A tryptophan stands out at the site this binder was built to cover: a broad, flat aromatic side chain with an aspartate directly after it in the sequence. It belongs to an inositol-phosphate phosphatase from Pentapetalae, a large group of flowering plants, and the sequence shown may be only one domain of the enzyme.

Target sequence: MHLFTGVHGKGAFLNGKPIKVSSQSELVKSLLATEVGTKRDKSTVDATTNRINSLLFKVRSLRMTGSCALNLCGIACGRIDLFYLTGYGGPWDVAGGAVIVKEARGIIYDPSGKDFDITSQRVAASNPLLKEAFVEVLQQSE

The binder is a small helical protein of 88 residues.

Starting binder sequence: SNHHFLALLARLFANGGGSSEAAKEFVKYLREMIEYLKKQKKSGEFSDYNRREVREFKSEIKEMLKEFRKDLSPDEVKVFEDVIEVLS

The two are predicted to dock like this:
């Protein structure tokens, strides 16, 4: 079992050991996590596959763990470098993970680069070094 | 996915002698969530959520409130209670 926690001013922890986001600064070397969701209407599937296709040319590799919360914790512990998702199940999927990412010195934002809104069904996360490059790629694949 | 236990884990160190900044941020997200879910109940969209996920999150919030009540302000306790109600 993985116990991810945050202590303000002290950082984030995994099973009592301090963790932080990765120091990766290059998109092409970055490990990306995302999910495909459960909606199967044509426009949703097309948008999902089109974005994955574009990202495969820009990042080192792609991961799908099946859990928004686990992906956010992966960001916080540096196991992955980039995460985005649109259409997550409910706001409960992101609330805890968003806090842990911020405690690990990461950032949470909208895939467009705007401020994160827990009600938007849209989330992205990374270290601060990768945000600009990541948002640019995400916007290009819209 | 639907692994709400990580939202529970985020709270484990939130309450050092009252509300920490992490706990305050979590409560802020709960406030935003309450307003949003109330609108979805009025529109009928709330019924589109997976019932098991809603029940699991409600249970997690109840457990957090039980464990951390004395570390929360009265206003923060009310936020937890309001989330429980809107998820009901």
């Amino acid at each position: 079992m993985h116990l991810f926690t945050g202590v303000h001013g002290k950082g984030a922890f995994l099973n009592g050991k301090p963790i932080k986001v990765s120091s990766q600064s290059e998109l092409v070397k970055s490990l990306l996590a995302t999910e495909v969701g459960t909606k199967r209407d044509k426009s949703t599937v097309d948008a999902t596959t089109n974005r994955i296709n574009s990202l495969l040319f820009k990042v080192r590799s792609l991961r799908m763990t099946g859990s928004c919360a686990l992906n956010l914790c992966g960001i916080a512990c540096g196991r992955i470098d980039l995460f985005y998702l649109t259409g997550y199940g409910g706001p409960w999927d992101v609330a805890g993970g968003a806090v842990i990412v911020k405690e690990a010195r990461g950032i949470i934002y909208d895939p467009s680069g705007k401020d994160f809104d827990i009600t938007s069904q849209r989330v992205a996360a990374s270290n601060p070094l990768l945000k600009e490059a990541f948002v640019e790629v995400l916007q290009q694949s819209e | 996915s639907n692994h709400h236990f990580l939202a529970l884990l985020a709270r484990l160190f939130a309450n050092g002698g009252g509300s920490s900044e992490a706990a305050k941020e979590f409560v802020k997200y709960l406030r935003e969530m309450i307003e949003y879910l109330k609108k979805q109940k009025k529109s009928g969209e709330f019924s589109d959520y997976n019932r098991r996920e809603v029940r699991e999150f409600k249970s997690e919030i109840k457990e957090m409130l039980k464990e951390f009540r004395k570390d929360l302000s009265p206003d923060e306790v009310k936020v937890f209670e309001d989330v429980i109600e809107v998820l009901s």

The tryptophan is the target's Trp92, followed by Asp93. In the starting model, the binder's His4, Leu37, Tyr49, Val54, Phe57 and Leu87 all rested against Trp92, and its Glu53 hydrogen-bonded to it. Beyond lies a greasier stretch, Ala95 to Ile100, ending near the charged Lys102 and Glu103. The binder's second helix ran along it, with Phe26 and Tyr29 against Val99 and Glu25 in a salt bridge with Lys102.

Structures and outcomes alike were computed, not measured: each effect came from comparing the interface scores a structure prediction model gave before and after the change. Each round started from the working design, the best found so far.

## Round 1: positions 6, 7 and 36

Introducing leucine 6 to isoleucine, alanine 7 to threonine and tyrosine 36 to asparagine was predicted to lower binding to the target. Leu6, on the first helix, had sat against the target's Ala69 and Cys73; Ile6 only grazed Gly96. On the second helix, Asn36 still reached Thr119 and added a hydrogen bond to Asp117. The binder also shifted, and Leu37 lost Trp92. The loss of greasy contact may have outweighed the new polar one. The starting design remained the working design.

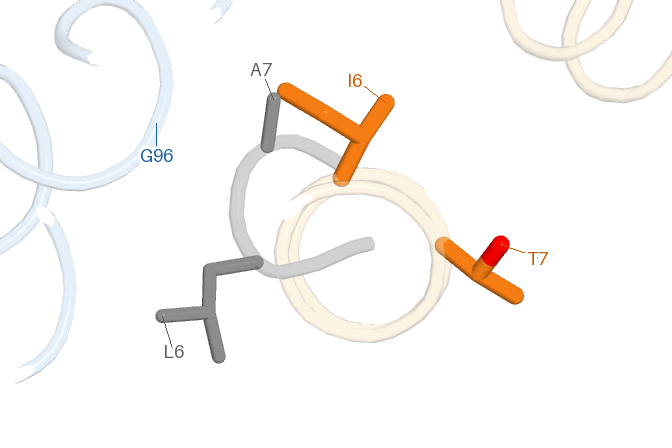
Leucine 6 to isoleucine and alanine 7 to threonine near the target's Gly96, with the old side chains in gray, the new ones in orange and the target's residue in blue. Each close-up shows one of several predicted models, with close polar atoms joined by dashes; the description keeps to bonds found in a majority of the models.

## Round 2: positions 9, 13 and 53

Adding leucine 9 to threonine, phenylalanine 13 to threonine and glutamate 53 to leucine was expected to make binding weaker. On the first helix, Leu9 had touched the target's Leu3 and Phe13 its Thr5; the threonines kept little of either contact. On the third helix, Leu53 lay against Trp92 but gave up Glu53's hydrogen bond to it. The likeliest reason is that threonine, smaller and more polar, filled the first-helix positions poorly. The working design stayed as it was.

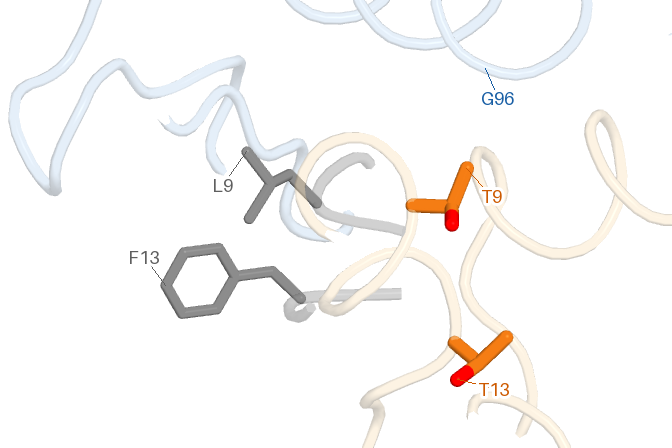
Leucine 9 to threonine and phenylalanine 13 to threonine, shown with the target's Gly96.

## Round 3: positions 5, 12 and 32

Following phenylalanine 5 to valine, leucine 12 to methionine and glutamate 32 to lysine, the binder was predicted to bind the target more tightly. Phe5 had done little beyond brushing the target's His2, whereas Val5 settled against Gly96. Met12 moved to Gly6, and Lys32, on the second helix, lay along Ile118. With the binder's shift, Asn2 gained a hydrogen bond to Asp93 and Leu9 reached Gly96 and Val99. A compact side chain at 5 may have allowed a closer fit, though the three mutations were not separated. All three were carried forward.

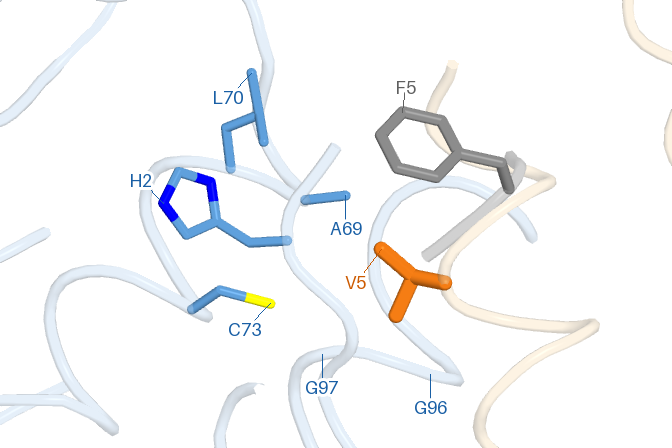
Phenylalanine 5 to valine, among the target's His2, Ala69, Leu70, Cys73, Gly96 and Gly97.

## Round 4: positions 20, 25, 54 and 57

Let's talk about serine 20 to alanine, glutamate 25 to leucine, valine 54 to phenylalanine and phenylalanine 57 to leucine. In the prediction, the set hurt binding badly. Before it, Glu25 held its salt bridge with the target's Lys102, while Val54 and Phe57 lay against Trp92 from the third helix. Afterward the model could not place the binder with confidence, so there were no new contacts to read. Resizing two neighbors of Trp92 at once may have spoiled their fit, but nothing here singles out a culprit. The mutations were dropped.

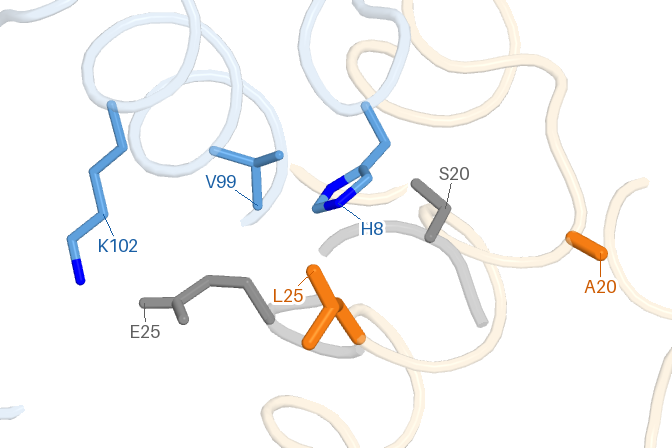
Serine 20 to alanine and glutamate 25 to leucine, laid onto the earlier design's pose beside the target's His8, Val99 and Lys102.

## Round 5: positions 9, 29, 32 and 53

Computed for leucine 9 to glutamate, tyrosine 29 to histidine, lysine 32 to glutamine and glutamate 53 to glycine: far weaker binding to the target. Glu9 kept Gly96 but lost Val99 and Ile100. His29 formed a hydrogen bond to the backbone of Ala95, yet of Tyr29's broad set of contacts it kept only Ile118. Gln32 stayed on Ile118, and Gly53 had no side chain to bond with Trp92. A charged glutamate probably suited the greasy Val99 and Ile100 poorly. The working design was unchanged.

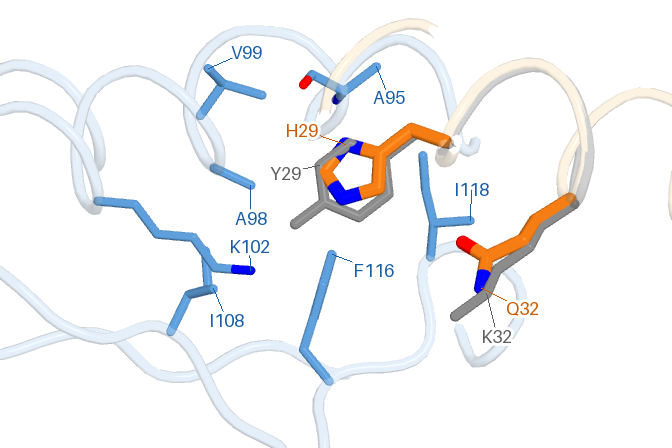
Tyrosine 29 to histidine and lysine 32 to glutamine, near the target's Ala95, Ala98, Val99, Lys102, Ile108, Phe116 and Ile118.

## Round 6: positions 4, 6, 18 and 36

Introducing histidine 4 to glutamate, leucine 6 to phenylalanine, glycine 18 to alanine and tyrosine 36 to histidine was predicted to raise binding to the target. Little in the contacts says why. Glu4 gave up the target's Met1 for a light touch on Leu70, Phe6 skimmed Trp92 and Gly96, and Ala18, in the loop after the first helix, met nothing. His36 stayed on Thr119 without Tyr36's hydrogen bond to that residue's backbone. The gain belongs to the set, and all four mutations joined the working design.

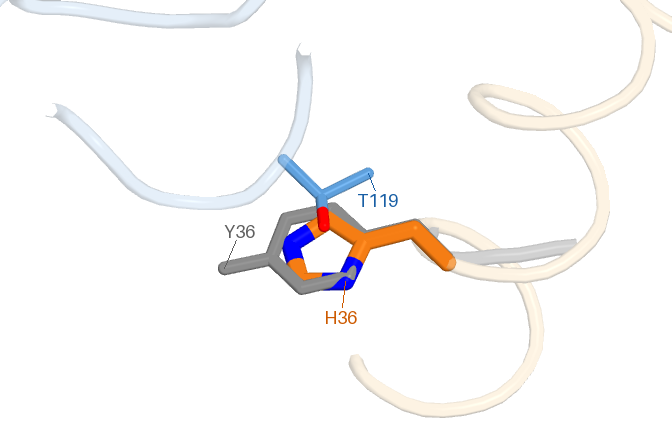
Tyrosine 36 to histidine, beside the target's Thr119.

## Round 7: positions 4, 11, 17 and 26

Adding glutamate 4 to valine, arginine 11 to asparagine, glycine 17 to serine and phenylalanine 26 to glutamine was expected to make binding far weaker. Val4 did find the target's Phe4. But Asn11 lost the hydrogen bond Arg11 had made to the backbone of that same Phe4, and Gln26 kept Val99 while losing Ala95. Ser17 touched nothing. Swapping an aromatic ring for a polar side chain in this greasy stretch is a plausible cause, though not an isolated one. None of the four was kept.

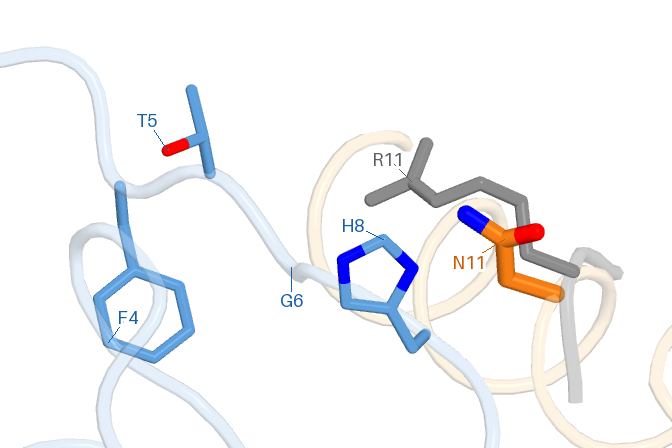
Arginine 11 to asparagine, near the target's Phe4, Thr5, Gly6 and His8.

## Round 8: positions 5, 9, 11 and 12

Following valine 5 to arginine, leucine 9 to threonine, arginine 11 to serine and methionine 12 to proline, the binder was predicted to bind the target less tightly. Arg5 gained a salt bridge with Asp93 and stayed on Ala69, but Asn2 lost its own bond to Asp93. Thr9 let go of Val99, Ser11 moved to Thr5, and Pro12 traded Glu103 for Val99. Proline generally disrupts helices, which may have mattered more than the new charge pair. The working design stood.

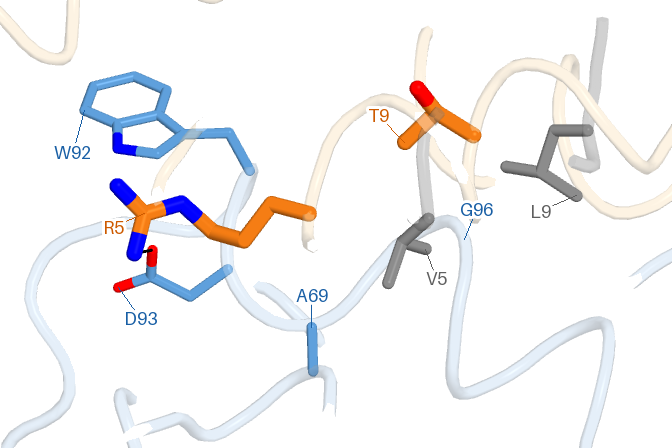
Valine 5 to arginine and leucine 9 to threonine, near the target's Ala69, Trp92, Asp93 and Gly96.

## Round 9: positions 5, 6, 18 and 57

Let's talk about valine 5 to alanine, phenylalanine 6 to leucine, alanine 18 to leucine and phenylalanine 57 to leucine. Together they were predicted to hurt binding severely. Ala5 lost the target's Ala69 and only skimmed Gly96. Leu6 and Leu57 both rested on Trp92, and Leu18 came near Val7. Elsewhere, Asn2 lost Asp93 and Met12 lost Glu103. Alanine was perhaps too small to fill position 5. The working design did not change.

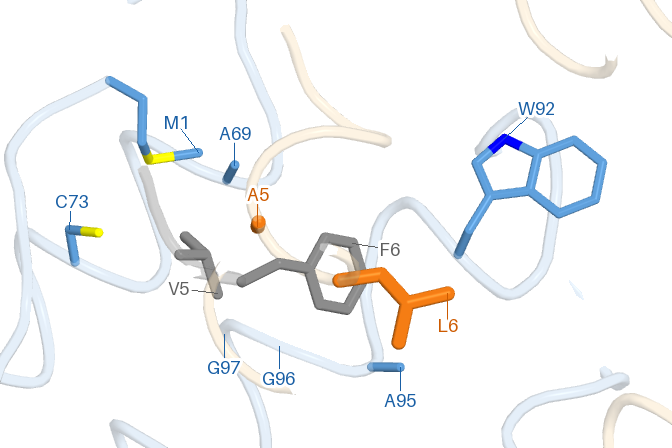
Valine 5 to alanine and phenylalanine 6 to leucine, near the target's Met1, Ala69, Cys73, Trp92, Ala95, Gly96 and Gly97.

## Round 10: positions 25, 29, 37 and 53

Computed for glutamate 25 to methionine, tyrosine 29 to arginine, leucine 37 to phenylalanine and glutamate 53 to glutamine: far weaker binding to the target. The old side chains had covered a wide area, with Tyr29 spanning Ala95, Ala98, Val99, Phe116 and Ile118, and Leu37 and Glu53 both at Trp92. The new binder had no reliable placement, so its contacts can't be compared. Arginine's charge was probably a poor match for Tyr29's mostly greasy surroundings. The mutations were set aside.

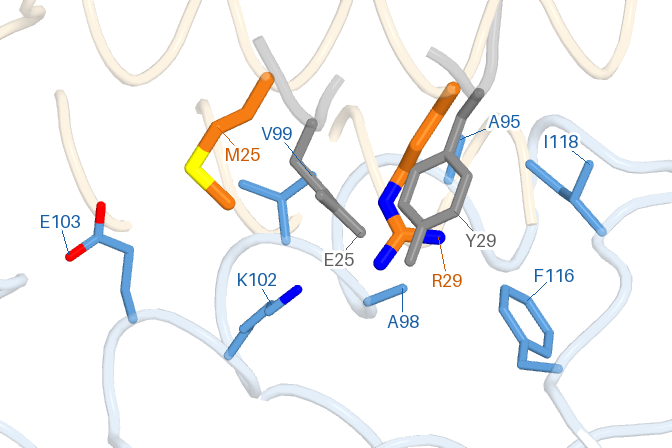
Glutamate 25 to methionine and tyrosine 29 to arginine, laid onto the earlier design's pose near the target's Ala95, Ala98, Val99, Lys102, Glu103, Phe116 and Ile118.

## Round 11: positions 15, 25, 33 and 39

Introducing asparagine 15 to threonine, glutamate 25 to leucine, methionine 33 to isoleucine and lysine 39 to arginine was predicted to raise binding to the target. Leu25 gave up the salt bridge with Lys102 but still lay against it and Val99. Ile33 kept Pro91 and added Ile118. Thr15 made only slight contact, and Arg39 none. Greasy side chains at 25 and 33 may simply have suited their greasy neighbors, although the set was never split. All four were carried forward.

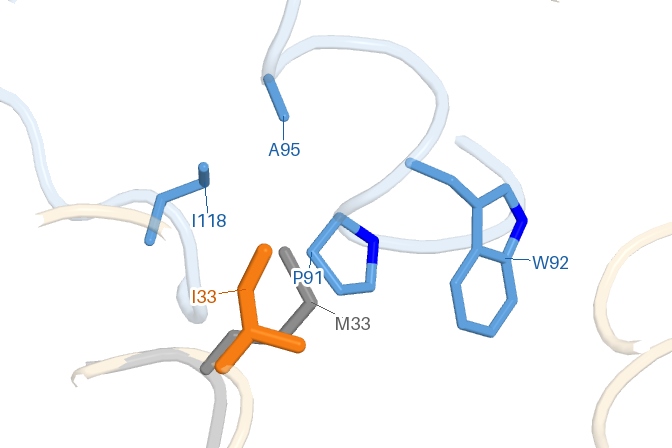
Methionine 33 to isoleucine, near the target's Pro91, Trp92, Ala95 and Ile118.

## Round 12: positions 6, 11 and 22

Adding phenylalanine 6 to valine, arginine 11 to lysine and alanine 22 to tryptophan was expected to make binding far weaker. Phe6 had been resting on the target's Ala95 and Gly96; Val6 reached neither. Lys11 swapped Thr5 for Leu3. Trp22, at the start of the second helix, stayed on Glu103 and added Val99, but nearby Ser19 lost its hydrogen bond to Glu103. Valine may have been too short for position 6. The working design was kept.

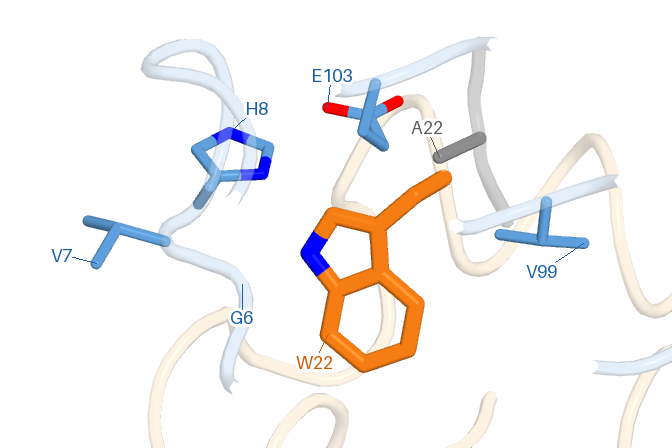
Alanine 22 to tryptophan, near the target's Gly6, Val7, His8, Val99 and Glu103.

## Round 13: positions 12, 15, 32 and 33

Following methionine 12 to glutamate, threonine 15 to isoleucine, lysine 32 to isoleucine and isoleucine 33 to glutamate, the binder was predicted to bind the target far less tightly. Met12 had sat against the target's Glu103, Lys32 against Ile118, and Ile33 against both Pro91 and Ile118. With the mutations in place, no trustworthy pose emerged. Glu12 would have put a second negative charge near Glu103, a likely source of repulsion. The working design held.

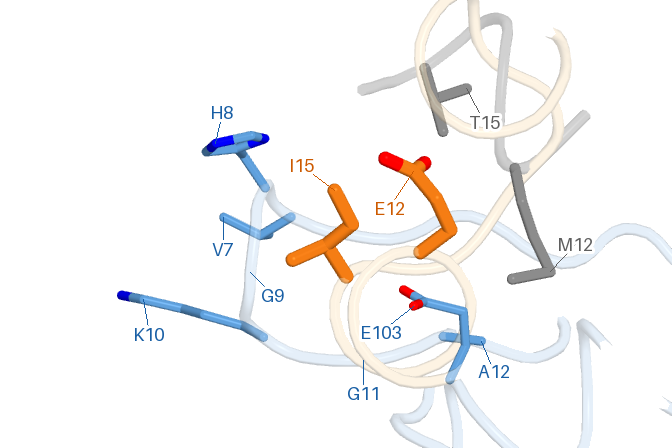
Methionine 12 to glutamate and threonine 15 to isoleucine, laid onto the earlier design's pose near the target's Val7, His8, Gly9, Lys10, Gly11, Ala12 and Glu103.

## Round 14: positions 4, 9 and 11

Let's talk about glutamate 4 to methionine, leucine 9 to alanine and arginine 11 to glutamine. The set was predicted to hurt binding to the target. Met4 gained Phe4 and Cys73, and Gln11 held Thr5 and added Gly6. Ala9, however, lost both Val99 and Ile100, and Ser19 lost its hydrogen bond to Glu103. Alanine was probably too short to replace Leu9's greasy contact. The mutations were not adopted.

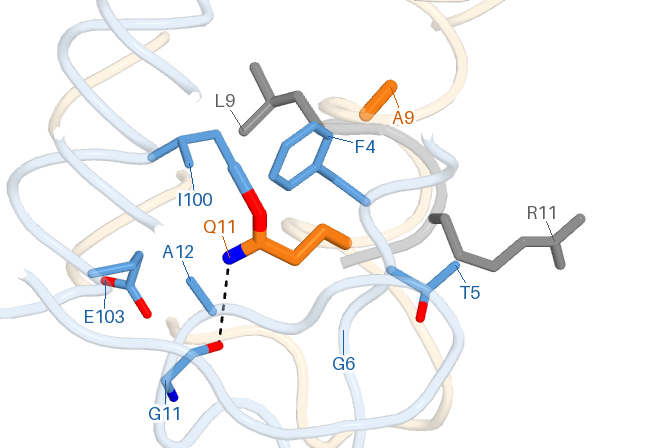
Leucine 9 to alanine and arginine 11 to glutamine, near the target's Phe4, Thr5, Gly6, Gly11, Ala12, Ile100 and Glu103.

## Round 15: positions 5, 8, 17 and 36

Computed for valine 5 to phenylalanine, leucine 8 to alanine, glycine 17 to lysine and histidine 36 to tyrosine: far weaker binding to the target. On paper, some contacts improved. Phe5 touched more of the target than Val5 had, and Tyr36 regained its hydrogen bond to the backbone of Thr119. Ala8, though, kept Phe4 and lost Ile100, and Lys17 lost the loop's light contacts. The smaller side chain at 8 may have cost something, but the contacts don't account for so large a drop. The working design remained.

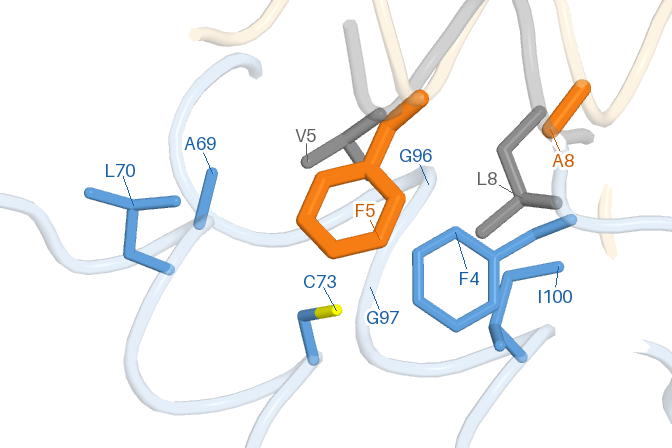
Valine 5 to phenylalanine and leucine 8 to alanine, near the target's Phe4, Ala69, Leu70, Cys73, Gly96, Gly97 and Ile100.

## Round 16: positions 1, 8, 17 and 32

Introducing serine 1 to glutamate, leucine 8 to phenylalanine, glycine 17 to serine and lysine 32 to asparagine was predicted to lower binding to the target. Glu1 settled on Ser67 and Leu70, and Phe8 kept Leu8's contacts while adding Thr5 and Ala12. Against that, Val5 lost Ala69 and Cys73, and Asn32 only skimmed Ile118. Asparagine may have been too short to replace lysine's long chain there. The working design was retained.

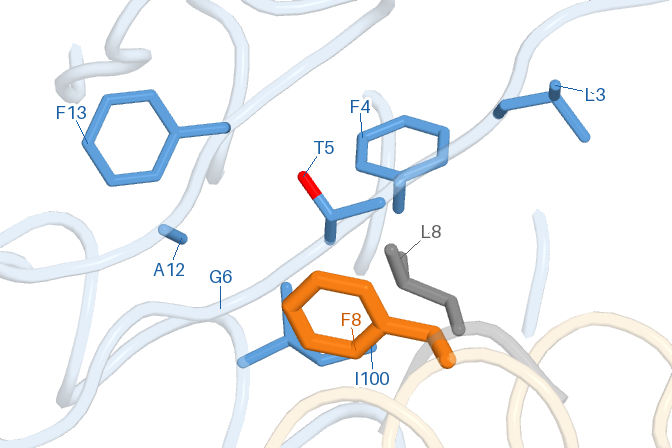
Leucine 8 to phenylalanine, near the target's Leu3, Phe4, Thr5, Gly6, Ala12, Phe13 and Ile100.

## Round 17: positions 2, 9, 17 and 33

Adding asparagine 2 to arginine, leucine 9 to arginine, glycine 17 to asparagine and isoleucine 33 to alanine was expected to make binding far weaker. Arg2 lost the hydrogen bond to Asp93, Arg9 lost Val99 and Ile100, and Ala33 kept Pro91 but not Ile118. The binder shifted, and Val5 lost Cys73 and Gly96. A charge at position 9, facing a greasy patch, is a plausible part of the problem. None of these mutations was kept.

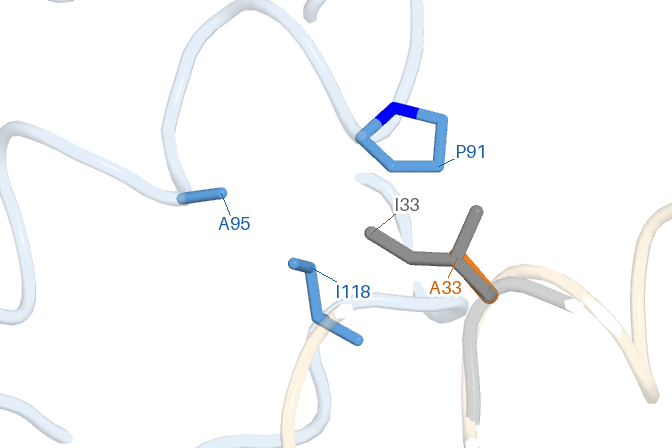
Isoleucine 33 to alanine, near the target's Pro91, Ala95 and Ile118.

## The final design

The best design of the run was the one set in round 11, with the mutations of rounds 3, 6 and 11 combined. It was predicted to bind far better than the start, and its modelled interface was confident.

Final binder sequence: SNHEVFALLARMFATGGASSEAAKLFVKYLRKIIEHLKRQKKSGEFSDYNRREVREFKSEIKEMLKEFRKDLSPDEVKVFEDVIEVLS

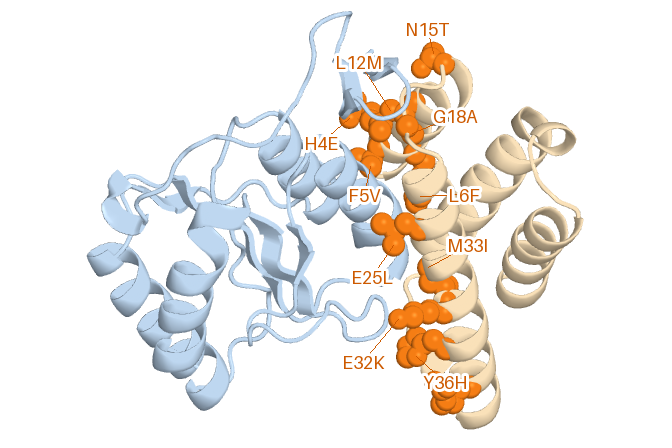
The whole final complex, with the target in pale blue, the binder in pale orange and the side chains that differ from the start as orange spheres.

## What this target wants from a binder

The predictions favor a greasy first helix. Leucine at 9 is the steadiest lesson: threonine, glutamate, alanine and arginine all appeared in losing sets. Valine at 5 did better than alanine, arginine or a return to phenylalanine, and phenylalanine at 6 better than leucine or valine, always with other mutations alongside. Leucine at 8 and methionine at 12 also look worth keeping, as does Asn2 for its bond to Asp93.

On the second helix, the predictions favor leucine at 25, phenylalanine at 26, tyrosine at 29 and isoleucine at 33, facing the stretch from Pro91 to Lys102 and on to Ile118. Lysine suits 32, where its chain can lie along Ile118. Histidine at 36 is a weaker call, since its contacts never explained its success.

Around Trp92, the safest course is to keep Glu53, whose hydrogen bond outlasted its awkward closeness to Asp93, along with Val54 and Phe57. What to avoid is charge against Val99 and Ile100, a negative charge near Glu103, and side chains too small to fill their place. Extra contact alone is no guarantee: several losing sets had gained some. Because mutations came in groups, these remain leanings, not proofs.